The starting design is a 123-residue nanobody modelled against a largely helical patch of the sulfurtransferase TusE from Yersinia pestis.

Target sequence: MLEFEGRIIDTDAQGYLKNSTDWSEALAPVLAEQEGITLTEPHWEVVRFVRAFYQEFNTSPAIRMLVKAMAQKYGEEKGNSRYLYRLFPKGPAKQATKIAGLPKPVKCI

Starting design: EVQLVESGGGLVQPGGSLRLSCAASGFTSLFFSYIGWVRRAPGKGEELVARLVPILGKTYYADSVKGRFTISADISKNTAYLQMNSLRVEDTAVYYCARRESRLLGGPTEEIWGQGTLVTVSS

Predicted structure:
């Protein structure tokens, strides 16, 4: 569980929100701090992209999907593993999804 | 601009097979598309025969073709396919490839259609 602005926010043991509707742009920095990340504009770009991905496809992107989709939208300088791991050292798909308040990524073939 | 060119139609006997191709050209990848095959038969409106969402690996088939038709794509060739087996006279139609791009990419989401390819199933 996580306290935010006097409210109790439900999270699982790994820190994922249980209710995606609890997410706000004000909550995202708090989630990021729990991941050891201070959000910058490049981080926000990825977090918002992951939220848009979820809204379109009703699933959180795995790393391979995230890399491909980021490359298509923003070009290869942002759509590659090295760039994304620099922003999210413990796993871009996992950390960006968690900070975006979305369900844990699932493996896709 | 994306263009869609269908091929592979023709005359075939009942029980036969055909493979339709839909070659996409332009700057976009089919991976980020919703791809479908729609058919128009005389006296009948449009029927969505099959759809593929490559990024999800998700397919849909009309009940009339389940088990007989298979939609697929070769992303490296930017080409979609419809394998049609156990063809019936009722499958006679003009088959159109239709593509819509994901909203995620920020571009237009209008559905684009090819010119169609005629499939005739007759003895």
């Amino acid at each position: 569980m996580l306290e935010f602005e006097g409210r109790i926010i439900d999270t699982d043991a790994q820190g994922y929100l249980k209710n995606s509707t609890d997410w706000s742009e004000a909550l995202a920095p708090v989630l990021a701090e729990q991941e050891g990340i201070t959000l910058t504009e490049p981080h926000w770009e990825v977090v918002r992209f992951v939220r848009a991905f979820y809204q379109e496809f009703n699933t959180s992107p795995a790393i391979r999907m995230l890399v491909k989709a980021m490359a298509q939208k923003y070009g290869e300088e942002k759509g590659n593993s090295r760039y994304l791991y620099r922003l999210f050292p413990k796993g871009p798909a996992k950390q960006a999804t968690k900070i975006a308040g979305l369900p844990k990524p699932v493996k896709c073939i | 601009e994306v263009q869609l060119v269908e091929s592979g139609g023709g005359l075939v006997q009942p029980g036969g097979s055909l493979r339709l191709s839909c070659a996409a050209s332009g700057f976009t990848s089919l991976f980020f598309s919703y791809i479908g095959w729609v058919r128009r038969a005389p006296g009948k409106g449009e029927e969505l025969v099959a759809r593929l969402v490559p990024i999800l690996g998700k397919t849909y088939y009309a009940d009339s073709v389940k088990g007989r038709f298979t939609i697929s794509a070769d992303i490296s060739k930017n080409t979609a396919y419809l394998q049609m087996n156990s063809l019936r006279v009722e499958d006679t139609a003009v088959y159109y490839c239709a593509r819509r791009e994901s909203r995620l990419l920020g571009g237009p989401t209008e559905e684009i259609w090819g010119q169609g390819t005629l499939v005739t199933v007759s003895s």

Residues are numbered sequentially along each chain, not by an antibody scheme. Every structure and binding outcome here is a prediction, with no experimental measurement behind it.

In the binder's CDR1, F31 and F32 lie against target K68, F32 also reaches A69 and Q72, and Y34 hydrogen-bonds to target E56. In CDR2, I55 meets target F53, F57 and M65, while L56 rests on F57. In CDR3, L104 covers target F49, A52 and F53, and L105 touches target Q72. Backbone hydrogen bonds link binder R103 to target E56 and binder L104 to target K73.

Problem: Would one expect S to F at position 102 to weaken binding relative to the starting design?

Solution: No, comparable binding is expected. In CDR3, serine only grazes target E56 and F57, whereas phenylalanine sits against both. However, binder I55 loses target F53 and F57, so gains and losses may cancel. The starting design remains the working design, meaning the best so far.

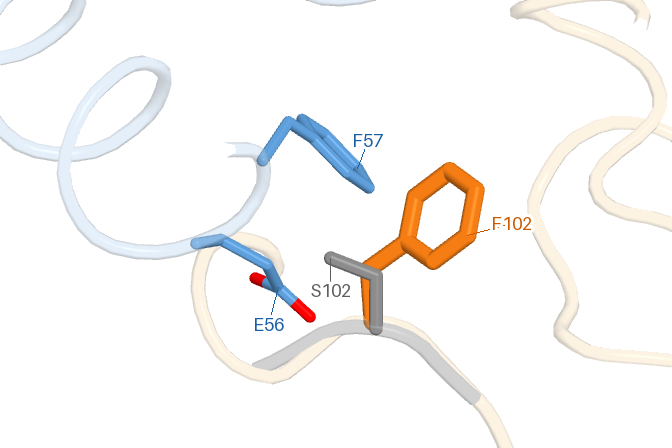
S to F at position 102 beside target E56 and F57, with the old side chain gray, the new one orange and target residues blue. Only one of the repeated predictions is pictured each time, with dashes for its possible hydrogen bonds; the text follows the consensus of the predictions, so the two can differ.

Problem: How does a design with S to P at position 102 and L to I at position 104 stack up against the working design?

Solution: Roughly level in predicted binding. Proline settles against target E56 and F57, while isoleucine keeps leucine's partners and adds E56, as suits a similar hydrophobic side chain. Elsewhere, binder F31 and F32 trade some partners and I55 loses target M65. Neither edit is kept.

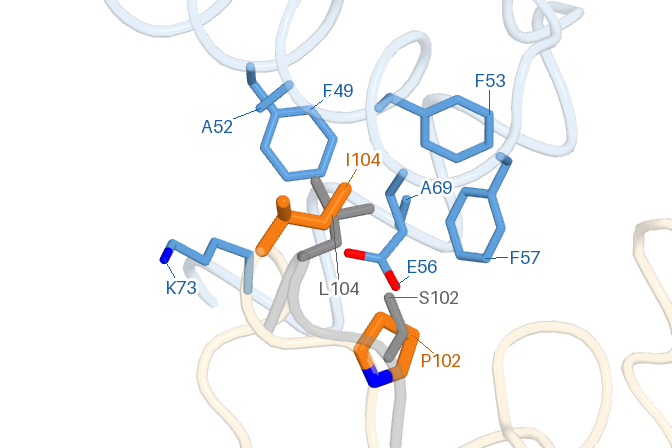
S to P at position 102 and L to I at position 104, with target F49, A52, F53, E56 and F57.

Problem: How do K to R at position 58 and S to F at position 102 alter recognition of the target?

Solution: Predicted recognition improves. In CDR2, lysine has no stable target contact, but arginine hydrogen-bonds to the backbone of target F57, while binder F102 lies against that same residue. Since F102 alone makes little difference, arginine probably supplies the gain, perhaps with the ring's help. Both edits enter the working design.

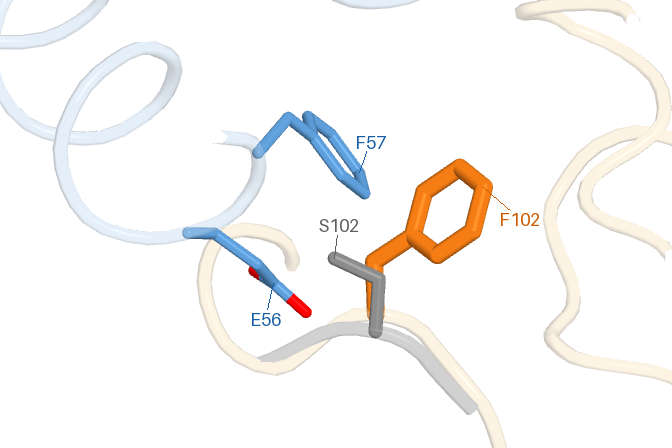
S to F at position 102, with target E56 and F57.

Problem: Are F to K at position 102 and L to R at position 105 expected to make the binder stick better?

Solution: No, predicted binding is far worse. The original CDR3 side chains rest against target F57 and against target Q72 and K73, respectively. The edited binder cannot be placed reliably, so its contacts are unknown. Replacing two hydrophobic groups with positive charges may be costly, but neither edit can be blamed alone. Both are dropped.

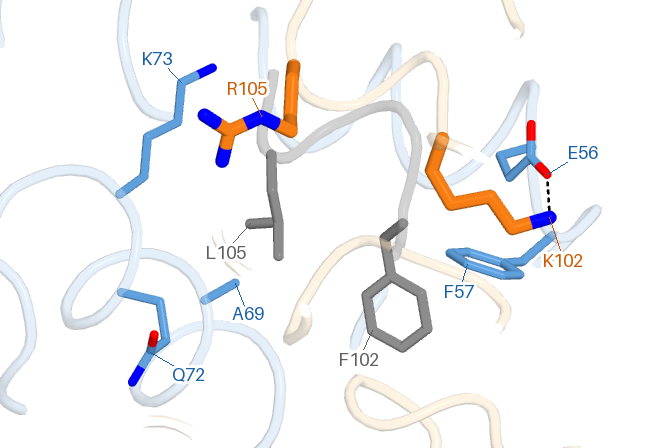
F to K at position 102 and L to R at position 105, with target E56, F57, Q72 and K73.

Problem: Is E to P at position 101 predicted to give a tighter or a looser binder than the working design?

Solution: Tighter, by prediction. Glutamate has no lasting target contact and proline only brushes target E56, so contacts explain little. Proline may stiffen CDR3 in a useful shape, or removing a negative charge near E56 may ease repulsion. P101 joins the working design.

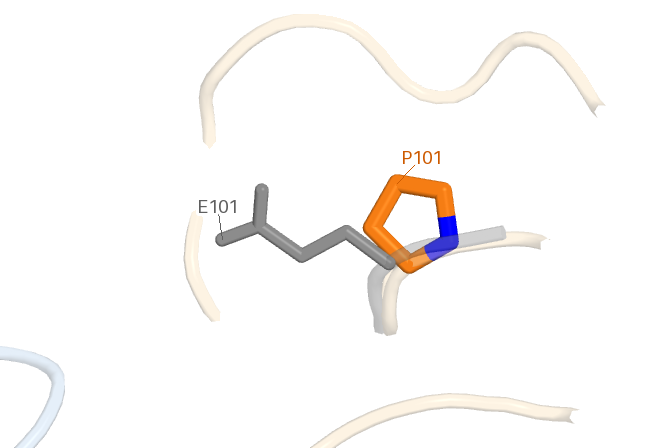
E to P at position 101, with no target residue near enough to be drawn.

Problem: Is binding preserved, improved or reduced following F to H at position 32?

Solution: Predicted binding is reduced. Both rings lie against target K68 and Q72 from CDR1, so the partners do not explain the decline. The smaller, more polar histidine may cover the carbon-rich stems of those side chains less well. F32 stays.

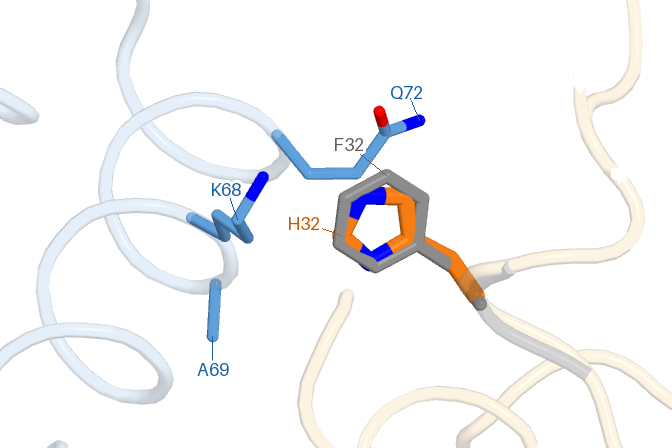
F to H at position 32, with target K68, A69 and Q72.

Problem: Is weaker binding predicted after R to M at position 58?

Solution: Yes, much weaker binding is predicted. Methionine's side chain cannot donate arginine's hydrogen bond to the target F57 backbone, and it finds no steady partner. Binder Y34 also loses its packing against target E56 and F57, suggesting that arginine helps seat nearby parts of the interface. The working design keeps R58.

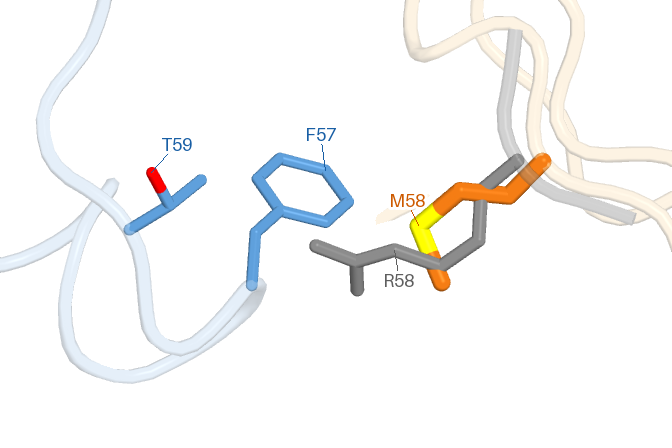
R to M at position 58, with target F57 and T59.

Problem: How does G to W at position 106 compare with the working design on binding?

Solution: It is predicted to fall behind. This CDR3 glycine only skims target K73. Tryptophan lies against target Q72, and binder R100 gains a salt bridge to target E56, but binder F32, F102 and L104 lose target K68, E56 and F57, respectively. The bulky ring may rearrange a loop that relies on glycine's flexibility. The edit is dropped.

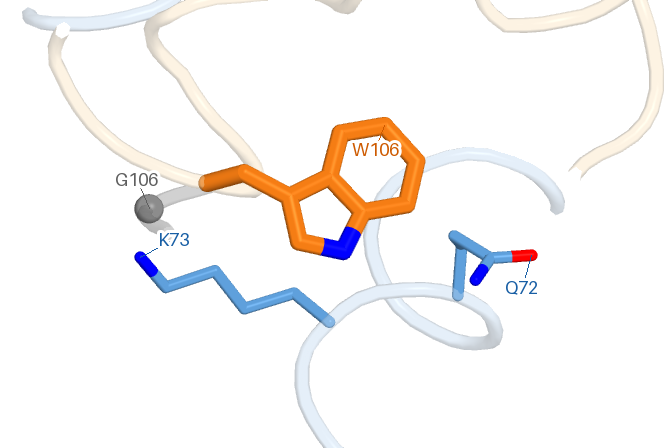
G to W at position 106, with target Q72 and K73.

Problem: What does R to L at position 58 do to recognition of the target?

Solution: Predicted recognition worsens greatly. The hydrogen bond to the target F57 backbone gives way to a glancing contact with target K107. As with methionine, binder Y34 loses packing on target E56 and F57, and binder L56 loses target F53. Hydrophobic bulk seems a poor substitute for a hydrogen-bond donor, and R58 stays.

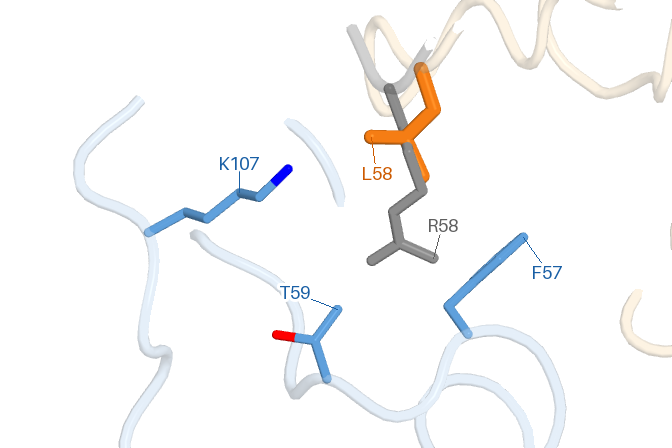
R to L at position 58, with target F57, T59 and K107.

Problem: Does R to K at position 58 help the binder hold on to the target?

Solution: No, modelled binding is worse. Lysine keeps the positive charge but only grazes target F57, without the backbone hydrogen bond, and binder F102 loses target E56. Charge alone appears insufficient; arginine's longer reach and flat donor group probably matter. The working design is unchanged.

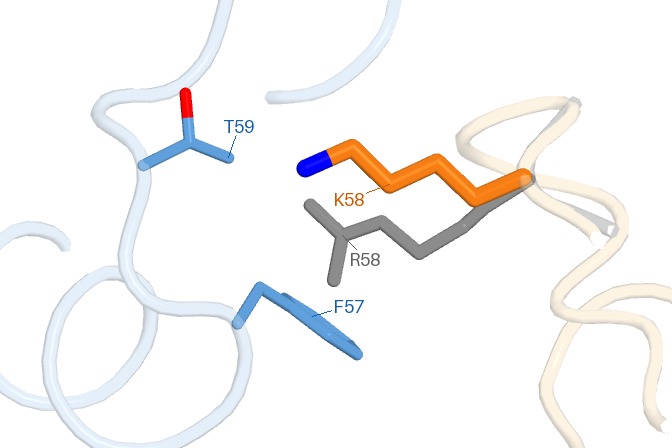
R to K at position 58, with target F57 and T59.

Problem: Is a design with I to F at position 55 and R to N at position 103 expected to be a tighter or a looser binder?

Solution: It is predicted to be far looser. In the working design, I55 touches target M65 and R103 makes a backbone hydrogen bond to target E56. No dependable arrangement of the edited complex emerges. The ring might crowd CDR2, or asparagine might unsettle CDR3, but the effects cannot be separated. Neither edit is kept.

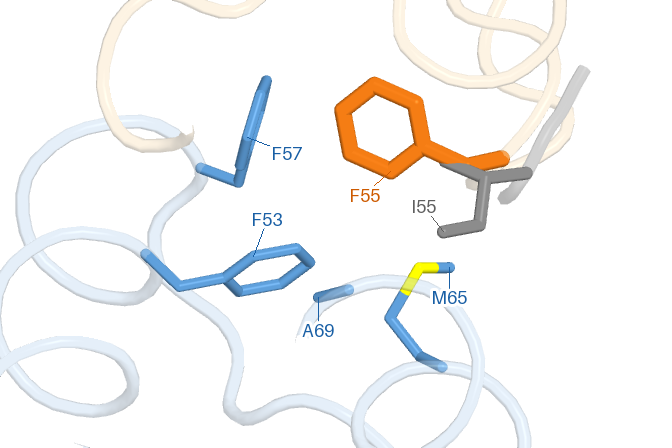
I to F at position 55, with target F53, F57, M65 and A69.

Problem: Following L to W at both positions 56 and 105, is binding preserved, improved or reduced?

Solution: Reduced, according to the prediction. Binder W56 retains target F53, F57 and M65 and adds T59 and I109, while W105 keeps target K73 and exchanges Q72 for F49. Yet the hydrogen bonds from binder R58 to target F57 and from binder L104 to target E56 disappear. Together, the large rings may displace these polar anchors. Both leucines stay.

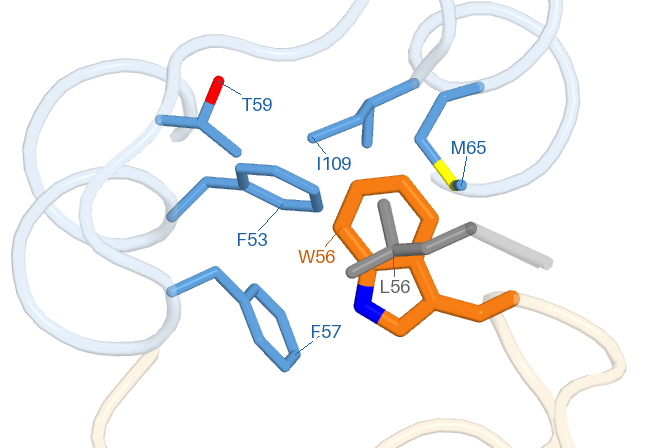
L to W at position 56, with target F53, F57, T59, M65 and I109.

Problem: Would one expect F to R at position 102 and R to H at position 103 to weaken binding?

Solution: Yes, far weaker binding is expected. Before the edits, binder F102 rests on target E56 and F57, and R103 has its backbone hydrogen bond to E56. Afterwards, the binder's placement is too uncertain to read contacts from. Losing the ring to a charged side chain is a plausible cause, though histidine may contribute. Both edits are dropped.

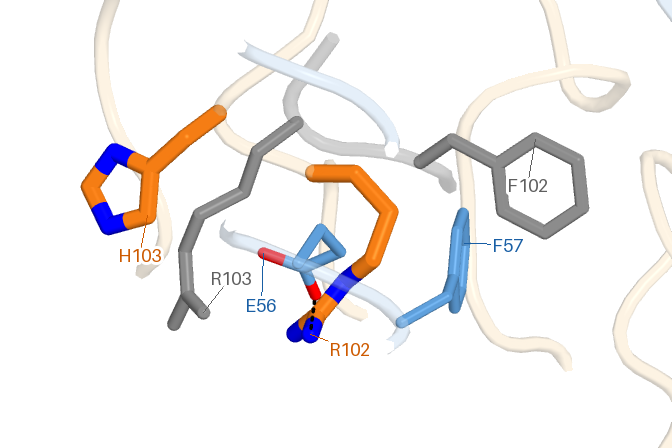
F to R at position 102 and R to H at position 103, with target E56 and F57.

Problem: How does I to L at position 55 stack up against the working design?

Solution: Ahead of it in predicted binding. Isoleucine here rests only on target M65, whereas leucine also reaches target F53. The two are equal in size, so moving the branch farther from the backbone probably improves the fit to this hydrophobic patch. L55 enters the working design.

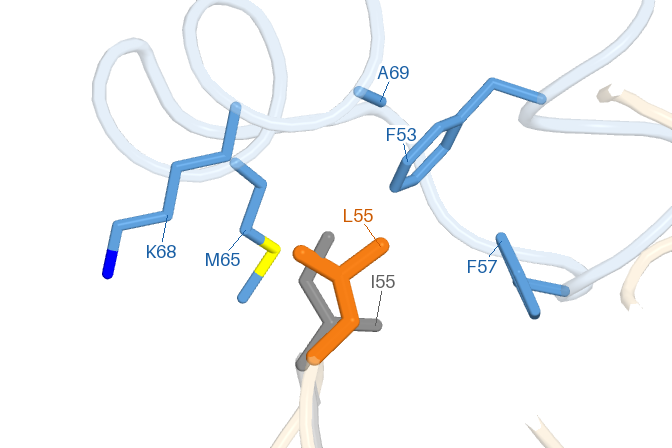
I to L at position 55, with target F53, F57, M65, K68 and A69.

Problem: How does L to W at position 56 alter the way the binder recognises the target?

Solution: Predicted recognition becomes much worse. Tryptophan keeps leucine's contacts with target F53, F57 and M65 and adds T59. However, binder Y34 loses its hydrogen bond to the target E56 backbone and its packing against E56 and F57. As in the double tryptophan design, extra bulk seems to cost interactions elsewhere. L56 stays.

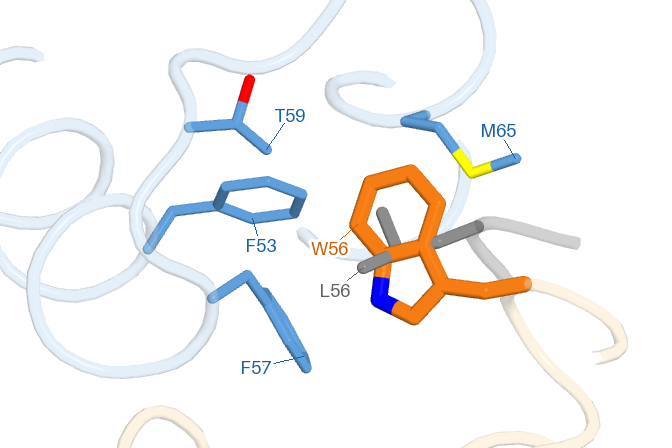
L to W at position 56, with target F53, F57, T59 and M65.

The best design overall carries I to L at position 55, K to R at position 58, E to P at position 101 and S to F at position 102. It is predicted to bind far better than the starting design, and its interface is modelled with confidence.

Final design: EVQLVESGGGLVQPGGSLRLSCAASGFTSLFFSYIGWVRRAPGKGEELVARLVPLLGRTYYADSVKGRFTISADISKNTAYLQMNSLRVEDTAVYYCARRPFRLLGGPTEEIWGQGTLVTVSS

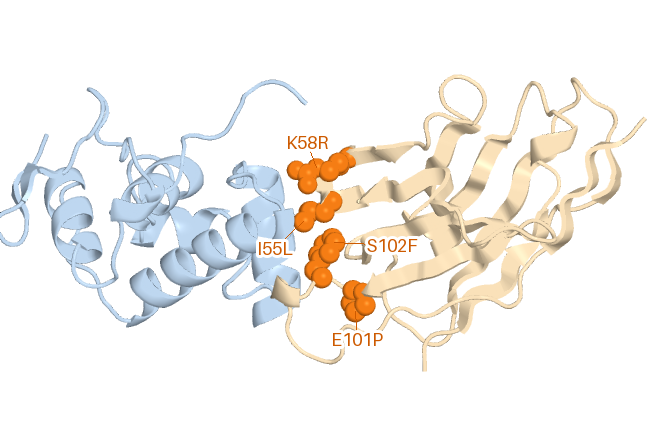
The whole final complex, with the target pale blue, the binder pale orange and the side chains that differ from the start as orange spheres.

Against this target, the predictions favor medium-sized hydrophobic side chains over the surface formed by target F49, A52, F53, F57 and M65. Leucine suits binder positions 55, 56 and 104, with isoleucine tolerated at 104 alongside P102. Binder F31, F32 and L105 cover target K68, Q72 and K73, and phenylalanine is preferred to histidine at position 32.

They also favor a well-placed set of hydrogen bonds around target E56 and F57. Arginine at binder position 58 reaches the F57 backbone, which lysine, methionine and leucine do not bond to. Binder Y34 and the backbone bonds of R103 and L104 hold target E56. Nearby, proline is favored at binder position 101, and F102 fits against E56 and F57, although it brings no clear gain alone.

The predictions discourage tryptophan at binder positions 56 and 106, where new contacts come with the loss of existing ones. They also disfavor the designs that put a positive charge at 102 or replace R103, though those edits appear only in pairs. Overall, they favor a close hydrophobic fit that leaves the hydrogen bonds intact over added bulk.